Interviewer: How does a small helical binder grip a site that mixes clusters of positive charge, exposed aromatic rings and polar loops? That is the problem posed by our target, the inner membrane component of T3SS domain-containing protein from Saccharopolyspora.

The target sequence, possibly a single domain, is: MDQVGVTAAPLHELIPEPRGAVGDMRLVISRGPAVGAEFGISAALTLVGRHRDCDIVIDDVTVSRCHAELAVRNGRCALVDGGSLNGTYVNRRSVESAELADGDEIWIGKMRFTFRTGDVEAGGIATKR

The starting 64-residue minibinder is: SNMSKREIKDELFAIGMEQIIEEVMREVKARLAGTGATEEEYADAVQQLLHVRIEELKAALAAL

A model of the two together, with the target as the first chain:
């Protein structure tokens, strides 16, 4: 029997991201629209910006078209400013590039993210309460 | 612990950035209202004014 008003759930809720190794890297929106949304980081290069061809698209006029890049090498992630007009910030300091650590605060325009790594929690998904 | 001068400036920068973003967004929206500006024109205007205001904030903090 189908649920009233809902015919499908978002795919990420039905099929969790593959998680077999320590360091499942992701950006978590911590301020602004869509707080709590996550963007997985698994490719060697992830483009971040306002342009619709970016891998992480931030549709906000405070963000440069090609604002920043996330570069993954040997299980580590670096955030690299892409020549943005207003800068890319890690822990409230502008950077040309920075290797990210779990819990690092990232500002791109008015958007705030937290960089997270972590294991799949046994028996369930941790919730923010 | 004694907050360093740098730590104080970083905190003031964070507060100032939020205020600047709100003000710039409001000002540019008002300036371009009714002009037929494209989304790219809005974004360009926002980013240009943000740049000016952020540089002013940085200069003010450097003078502390």
């Amino acid at each position: 029997m189908d649920q009233v008003g809902v015919t499908a759930a978002p795919l990420h809720e039905l099929i969790p991201e593959p998680r077999g190794a320590v360091g499942d890297m992701r950006l978590v929106i911590s301020r602004g629209p869509a707080v709590g949304a996550e963007f997985g980081i698994s490719a060697a290069l992830t483009l971040v910006g306002r342009h619709r061809d970016c891998d992480i698209v931030i549709d906000d006029v405070t963000v440069s078209r090609c604002h920043a890049e996330l570069a993954v090498r040997n299980g580590r992630c670096a955030l690299v400013d892409g020549g943005s007009l207003n800068g890319t910030y890690v822990n409230r300091r502008s950077v040309e590039s920075a290797e990210l650590a779990d819990g690092d605060e990232i500002w791109i325009g008015k958007m705030r993210f937290t960089f997270r790594t972590g294991d799949v929690e046994a028996g369930g998904i941790a919730t923010k309460r | 612990s004694n907050m360093s001068k740098r730590e104080i400036k970083d905190e003031l920068f964070a507060i100032g950035m939020e205020q600047i973003i709100e003000e710039v967004m409001r000002e540019v929206k008002a300036r371009l209202a009714g002009t037929g500006a494209t989304e790219e024109e809005y974004a360009d205007a926002v980013q240009q004014l943000l740049h000016v205001r952020i540089e002013e904030l940085k200069a003010a903090l450097a003078a502390l």

Designer: Every structure and outcome here is computed, with no experimental check. Binder helix 1 lies across the target's Y89, W107 and nearby arginines, while helix 2 meets the target loops around V61 and N86.

Interviewer: Each round starts from the best design so far. What comes of M25K with E40D?

Designer: The pair is predicted to bind more weakly and is dropped. On helix 1, M25 rests against target T62. Lysine instead touches target V61 and forms a salt bridge with D60, but sits near the target's positive K110. On helix 2, D40 keeps the salt bridges to target R50 and R65. Repulsion at the lysine is a plausible cost, though neither swap is isolated.

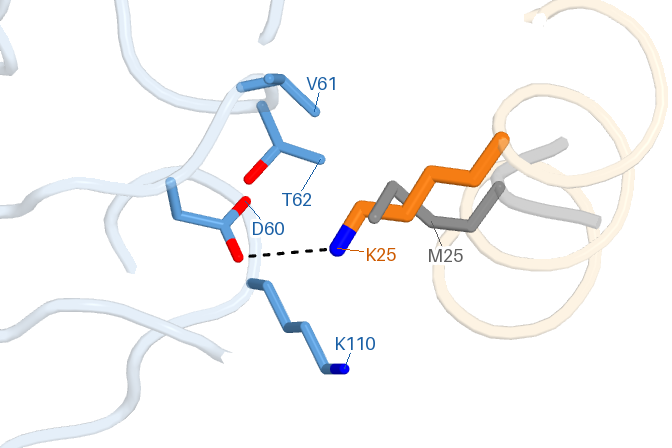
M25K beside target D60, V61, T62 and K110, with the old side chain gray, the new one orange and target residues blue. Only one of the repeated predictions is pictured each time, with dashes for its possible hydrogen bonds; the text counts only contacts that most of the models share.

Interviewer: What about Q47H, on helix 2?

Designer: It is strongly disfavored by the calculation. Q47 hydrogen bonds to target S64 and to the backbone of V61 and V63. A rigid ring probably cannot place its polar atoms as the flexible amide does, but the variant has no reliable docked arrangement to inspect.

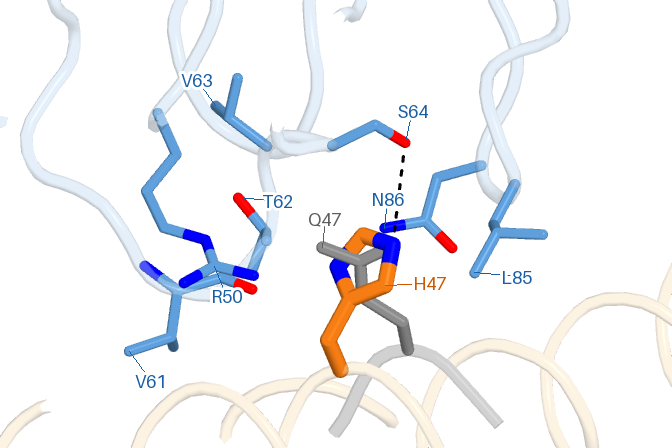
Q47H with the target loop from V61 to S64.

Interviewer: And A14S with L50I?

Designer: That underperforms in silico, so neither is kept. On helix 1, serine retains alanine's contacts with target R92 and W107 and adds a hydrogen bond to R112. On helix 2, isoleucine still meets target T62 and N86, but binder I54 loses N86. Burying a hydroxyl or putting a beta-branched residue in a helix may outweigh the new bond.

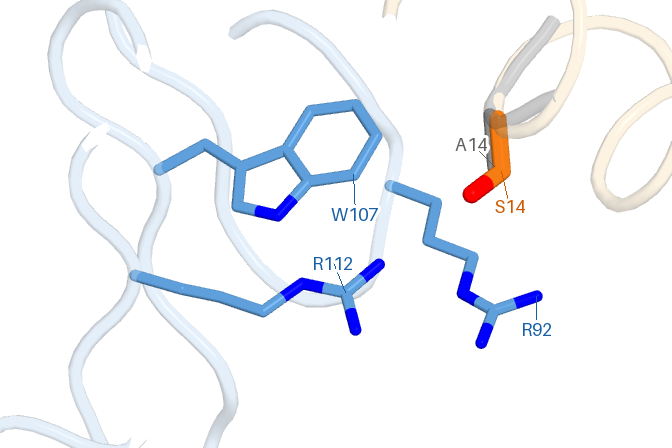
A14S near target R92, W107 and R112.

Interviewer: How does F13M fare?

Designer: The prediction is essentially unchanged, and F13 stays. Either side chain reaches from helix 1 to target Y89, suggesting that this hydrophobic contact does not require a ring.

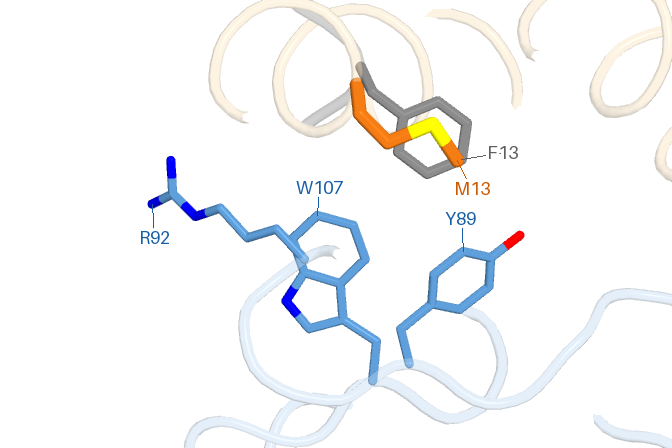
F13M with target Y89, R92 and W107.

Interviewer: What does Q47L do?

Designer: It is expected to be a weaker binder and is set aside. Leucine is close to glutamine in size, but its side chain cannot hydrogen bond to the target loop. That explanation is an inference, since the variant's placement is uncertain.

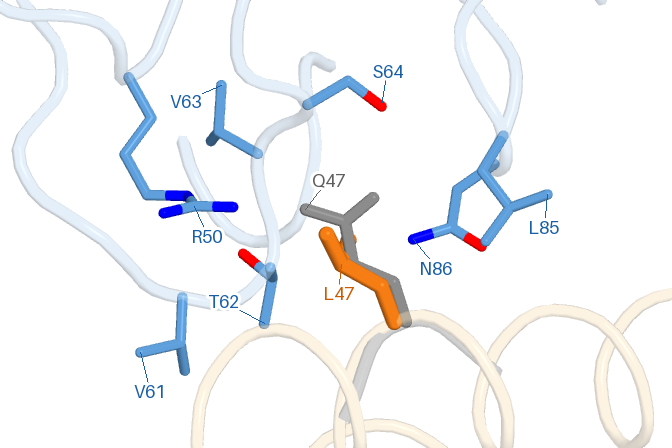
Q47L beside target V61, T62, V63 and S64.

Interviewer: Suppose E11S, E18Y and Q47R come together?

Designer: The combination is predicted to bind far more weakly. It removes the helix 1 acids that pair with the target, E11 with R92 and E18 with R31 and R112, and replaces the amide of Q47 with a longer, charged group. No dependable complex emerges, and the blame cannot be divided.

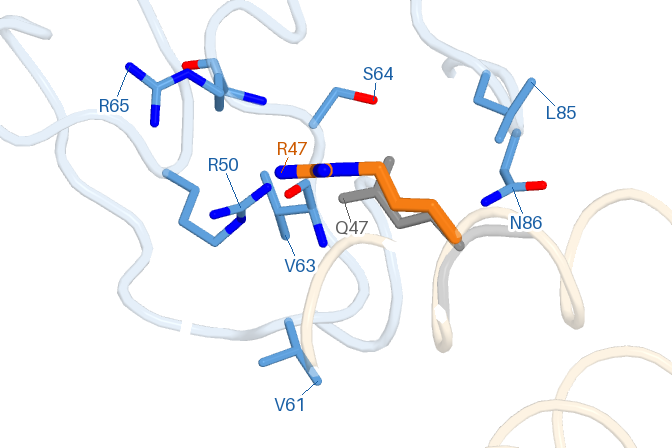
Q47R, with the variant laid onto the earlier design's pose, near target V61, V63, S64 and R65.

Interviewer: And Q47S alone?

Designer: It underperforms badly in silico, again without a trustworthy binding mode. Serine can hydrogen bond but is probably too short to reach glutamine's partners. The starting sequence remains the best design so far.

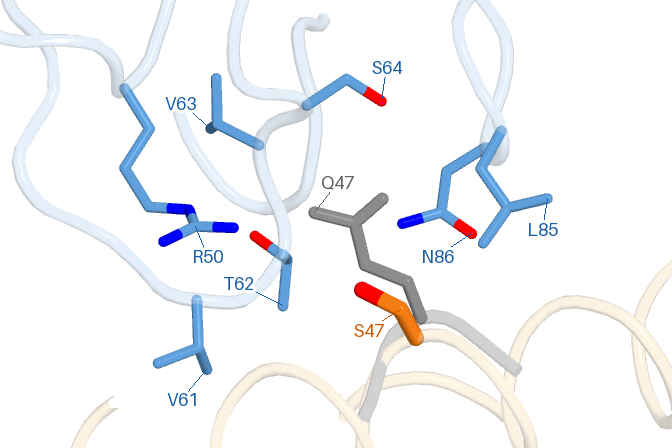
Q47S with target V61, V63 and S64.

Interviewer: What happens with E18D, E39R and E40D?

Designer: This design is predicted to bind more tightly, and all three swaps carry forward. On helix 2, E39 only grazes target V61, whereas arginine forms a salt bridge with target D59 and a hydrogen bond to its backbone. D18 still pairs with target R31 and R112, while D40 keeps R50 but loses R65 in this model. Binder Q47 also gains contact with target T62. The new charge pairing is an appealing explanation, but it is not tested alone.

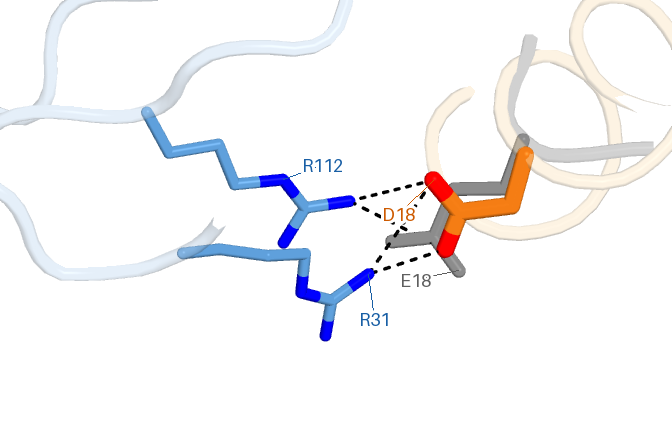
E18D with target R31 and R112.

Interviewer: From there, what about D10E, E11Y and A14W?

Designer: They are heavily disfavored by the calculation and discarded. The salt bridges from D10 to target R93 and from E11 to target R92 disappear, and both replacements merely skim R92. Tryptophan adds target R112 to alanine's contacts, but binder R6 loses target R93 and binder F13 loses target W107. The bulky ring may disturb how helix 1 sits, compounding the lost charge pairs.

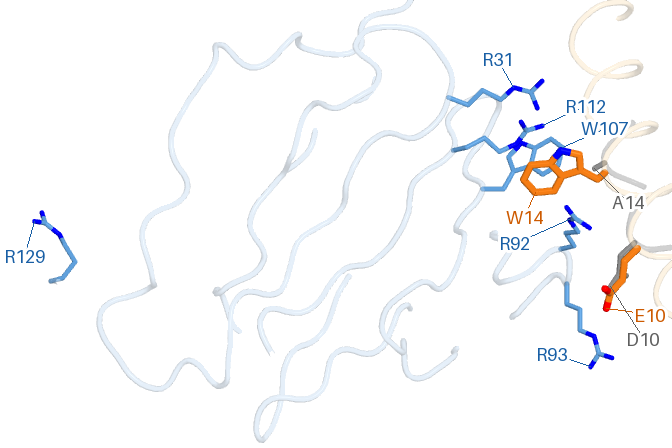
A14W and D10E among target R92, R93, W107 and R112.

Interviewer: How does the round with R6Q and Y42E go?

Designer: It outperforms in silico and becomes the best design so far. On helix 1, glutamine keeps contact with target R93 without holding a positive charge against it. On helix 2, glutamate touches target V61 as tyrosine does. Binder M25 also gains target V61, and binder V46 gains T62. Relief of repulsion could contribute, though either swap may be responsible.

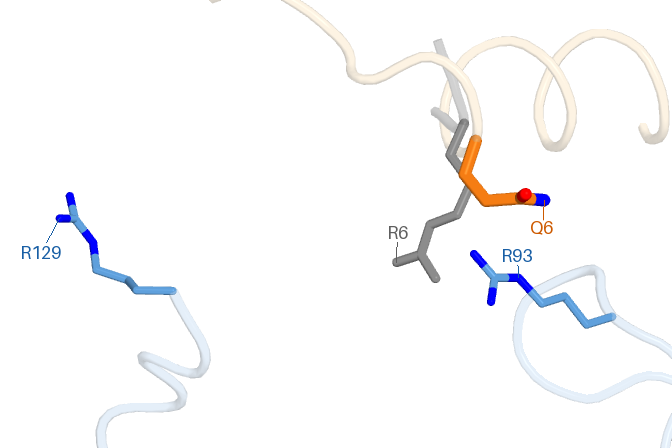
R6Q near target R93 and R129.

Interviewer: What of E11A with D40A?

Designer: That is expected to be a much weaker binder, so both acids stay. In the best design so far, E11 only brushes target R92, as does alanine. D40, however, pairs with both R50 and R65 of the target here, and alanine loses them. Binder Q47 also loses its contact with target T62 and its backbone hydrogen bond to N86. This points toward D40 as an anchor for helix 2, without proving it.

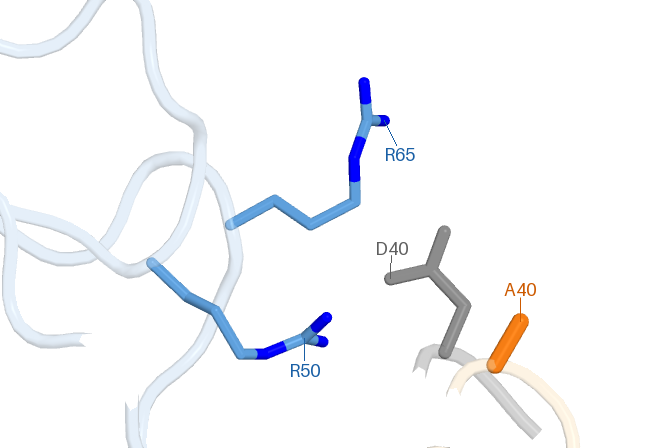
D40A beside target R50 and R65.

Interviewer: And S4T with L50M?

Designer: The pair is favored by the calculation, and both are kept. Binder position 4, in a loop, has no lasting target contact either way. L50 now touches only target T62, while methionine reaches N86 too, perhaps because its flexible chain fits between the loops. Target Y89 meanwhile gains binder M17 and loses binder K58. The two swaps' contributions remain unresolved.

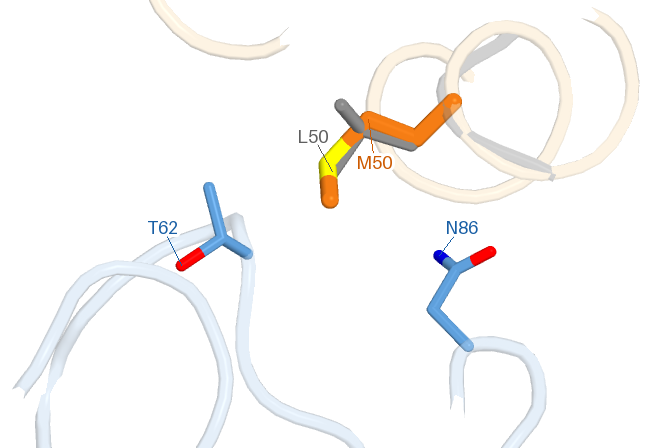
L50M with target T62 and N86.

Interviewer: What does E55T give?

Designer: It is expected to be a stronger binder and is adopted. Neither side chain at this helix 2 position consistently engages the target, so the contacts do not explain the gain.

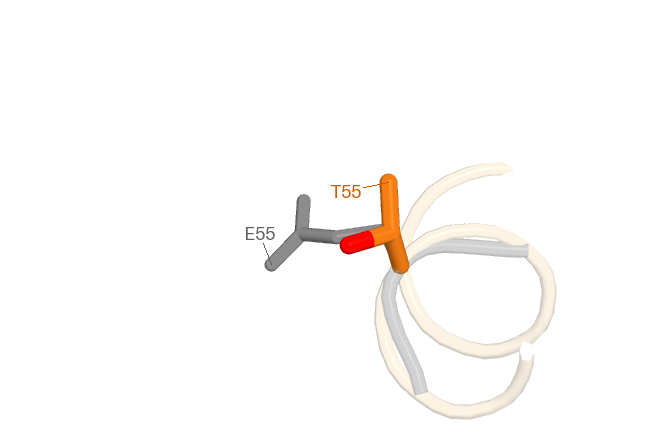
E55T, with no target residue near enough to draw.

Interviewer: How about I8R, K29R and R31E in the binder?

Designer: They come out about level in silico and are not kept. All three helix 1 positions lack persistent target contact before and after. The salt bridge from binder E11 to target R92, present in the best design so far, is lost at no evident net cost.

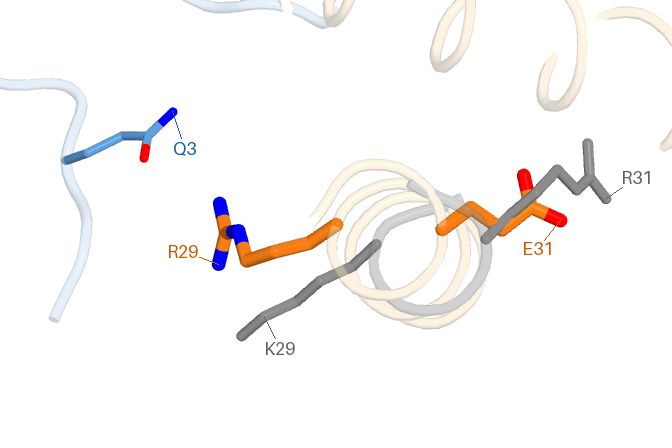
Binder swaps K29R and R31E with target Q3.

Interviewer: And I8R paired with Q48R?

Designer: Predicted binding is about the same, so neither carries forward. Position 8 stays off the interface, and on helix 2 both glutamine and arginine only graze target L85, which presumably offers the new charge little.

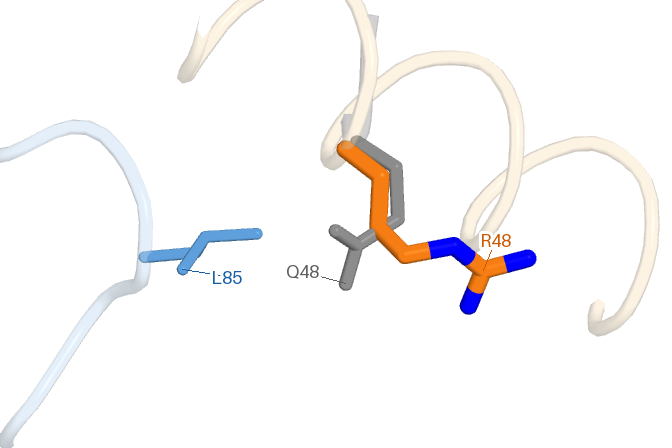
Q48R near target L85.

Interviewer: What comes of E23D?

Designer: The calculation shows no real preference, and E23 stays. Neither acid at this helix 1 position holds a target contact. Binder H51 loses its hydrogen bond to the backbone of target L85, with no apparent penalty.

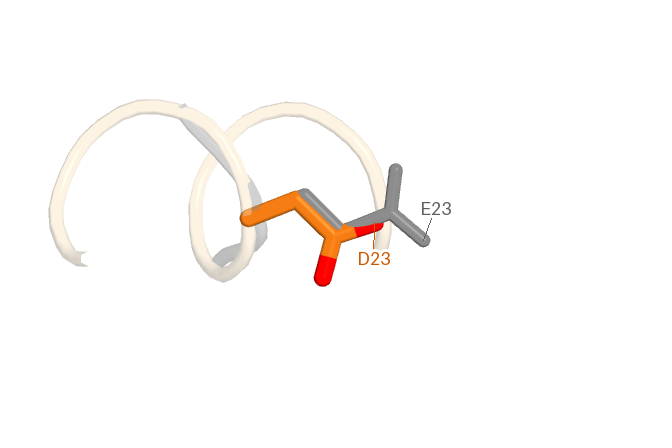
E23D, with no target residue within drawing distance.

Interviewer: Which design is best overall?

Designer: The one carrying S4T, R6Q, E18D, E39R, E40D, Y42E, L50M and E55T. It is predicted to bind far more tightly than the start, with a confidently modelled interface.

Its sequence is: SNMTKQEIKDELFAIGMDQIIEEVMREVKARLAGTGATRDEEADAVQQLMHVRITELKAALAAL

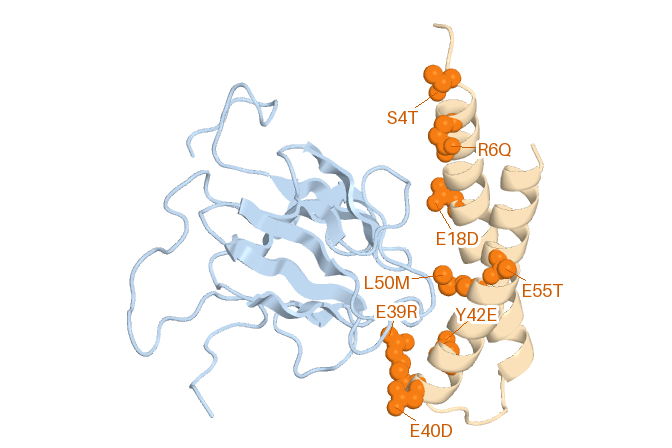
The whole final complex, with the target pale blue, the binder pale orange and side chains that differ from the start as orange spheres.

Interviewer: So what does this target want from a binder?

Designer: The predictions most clearly favor glutamine at binder position 47, hydrogen bonding into the target loop from V61 to S64. Histidine, leucine and serine each do worse there.

They also favor matched charges, although that evidence comes from combined swaps. Binder D40 faces target R50 and R65, an acid at binder position 18 faces R31 and R112, and binder D10 faces R93. Binder R39 answers the target's acidic D59. The pairing of binder E11 with target R92 looks more dispensable.

For packing, the favored designs place hydrophobic binder residues 13 and 17 over target Y89 and W107, a small alanine at 14, and methionine at 50 against target T62 and N86. The predictions argue against replacing Q47 and, more tentatively, against removing the acid at 40, making position 14 bulky or polar, or putting positive charge beside the target's R93 or K110.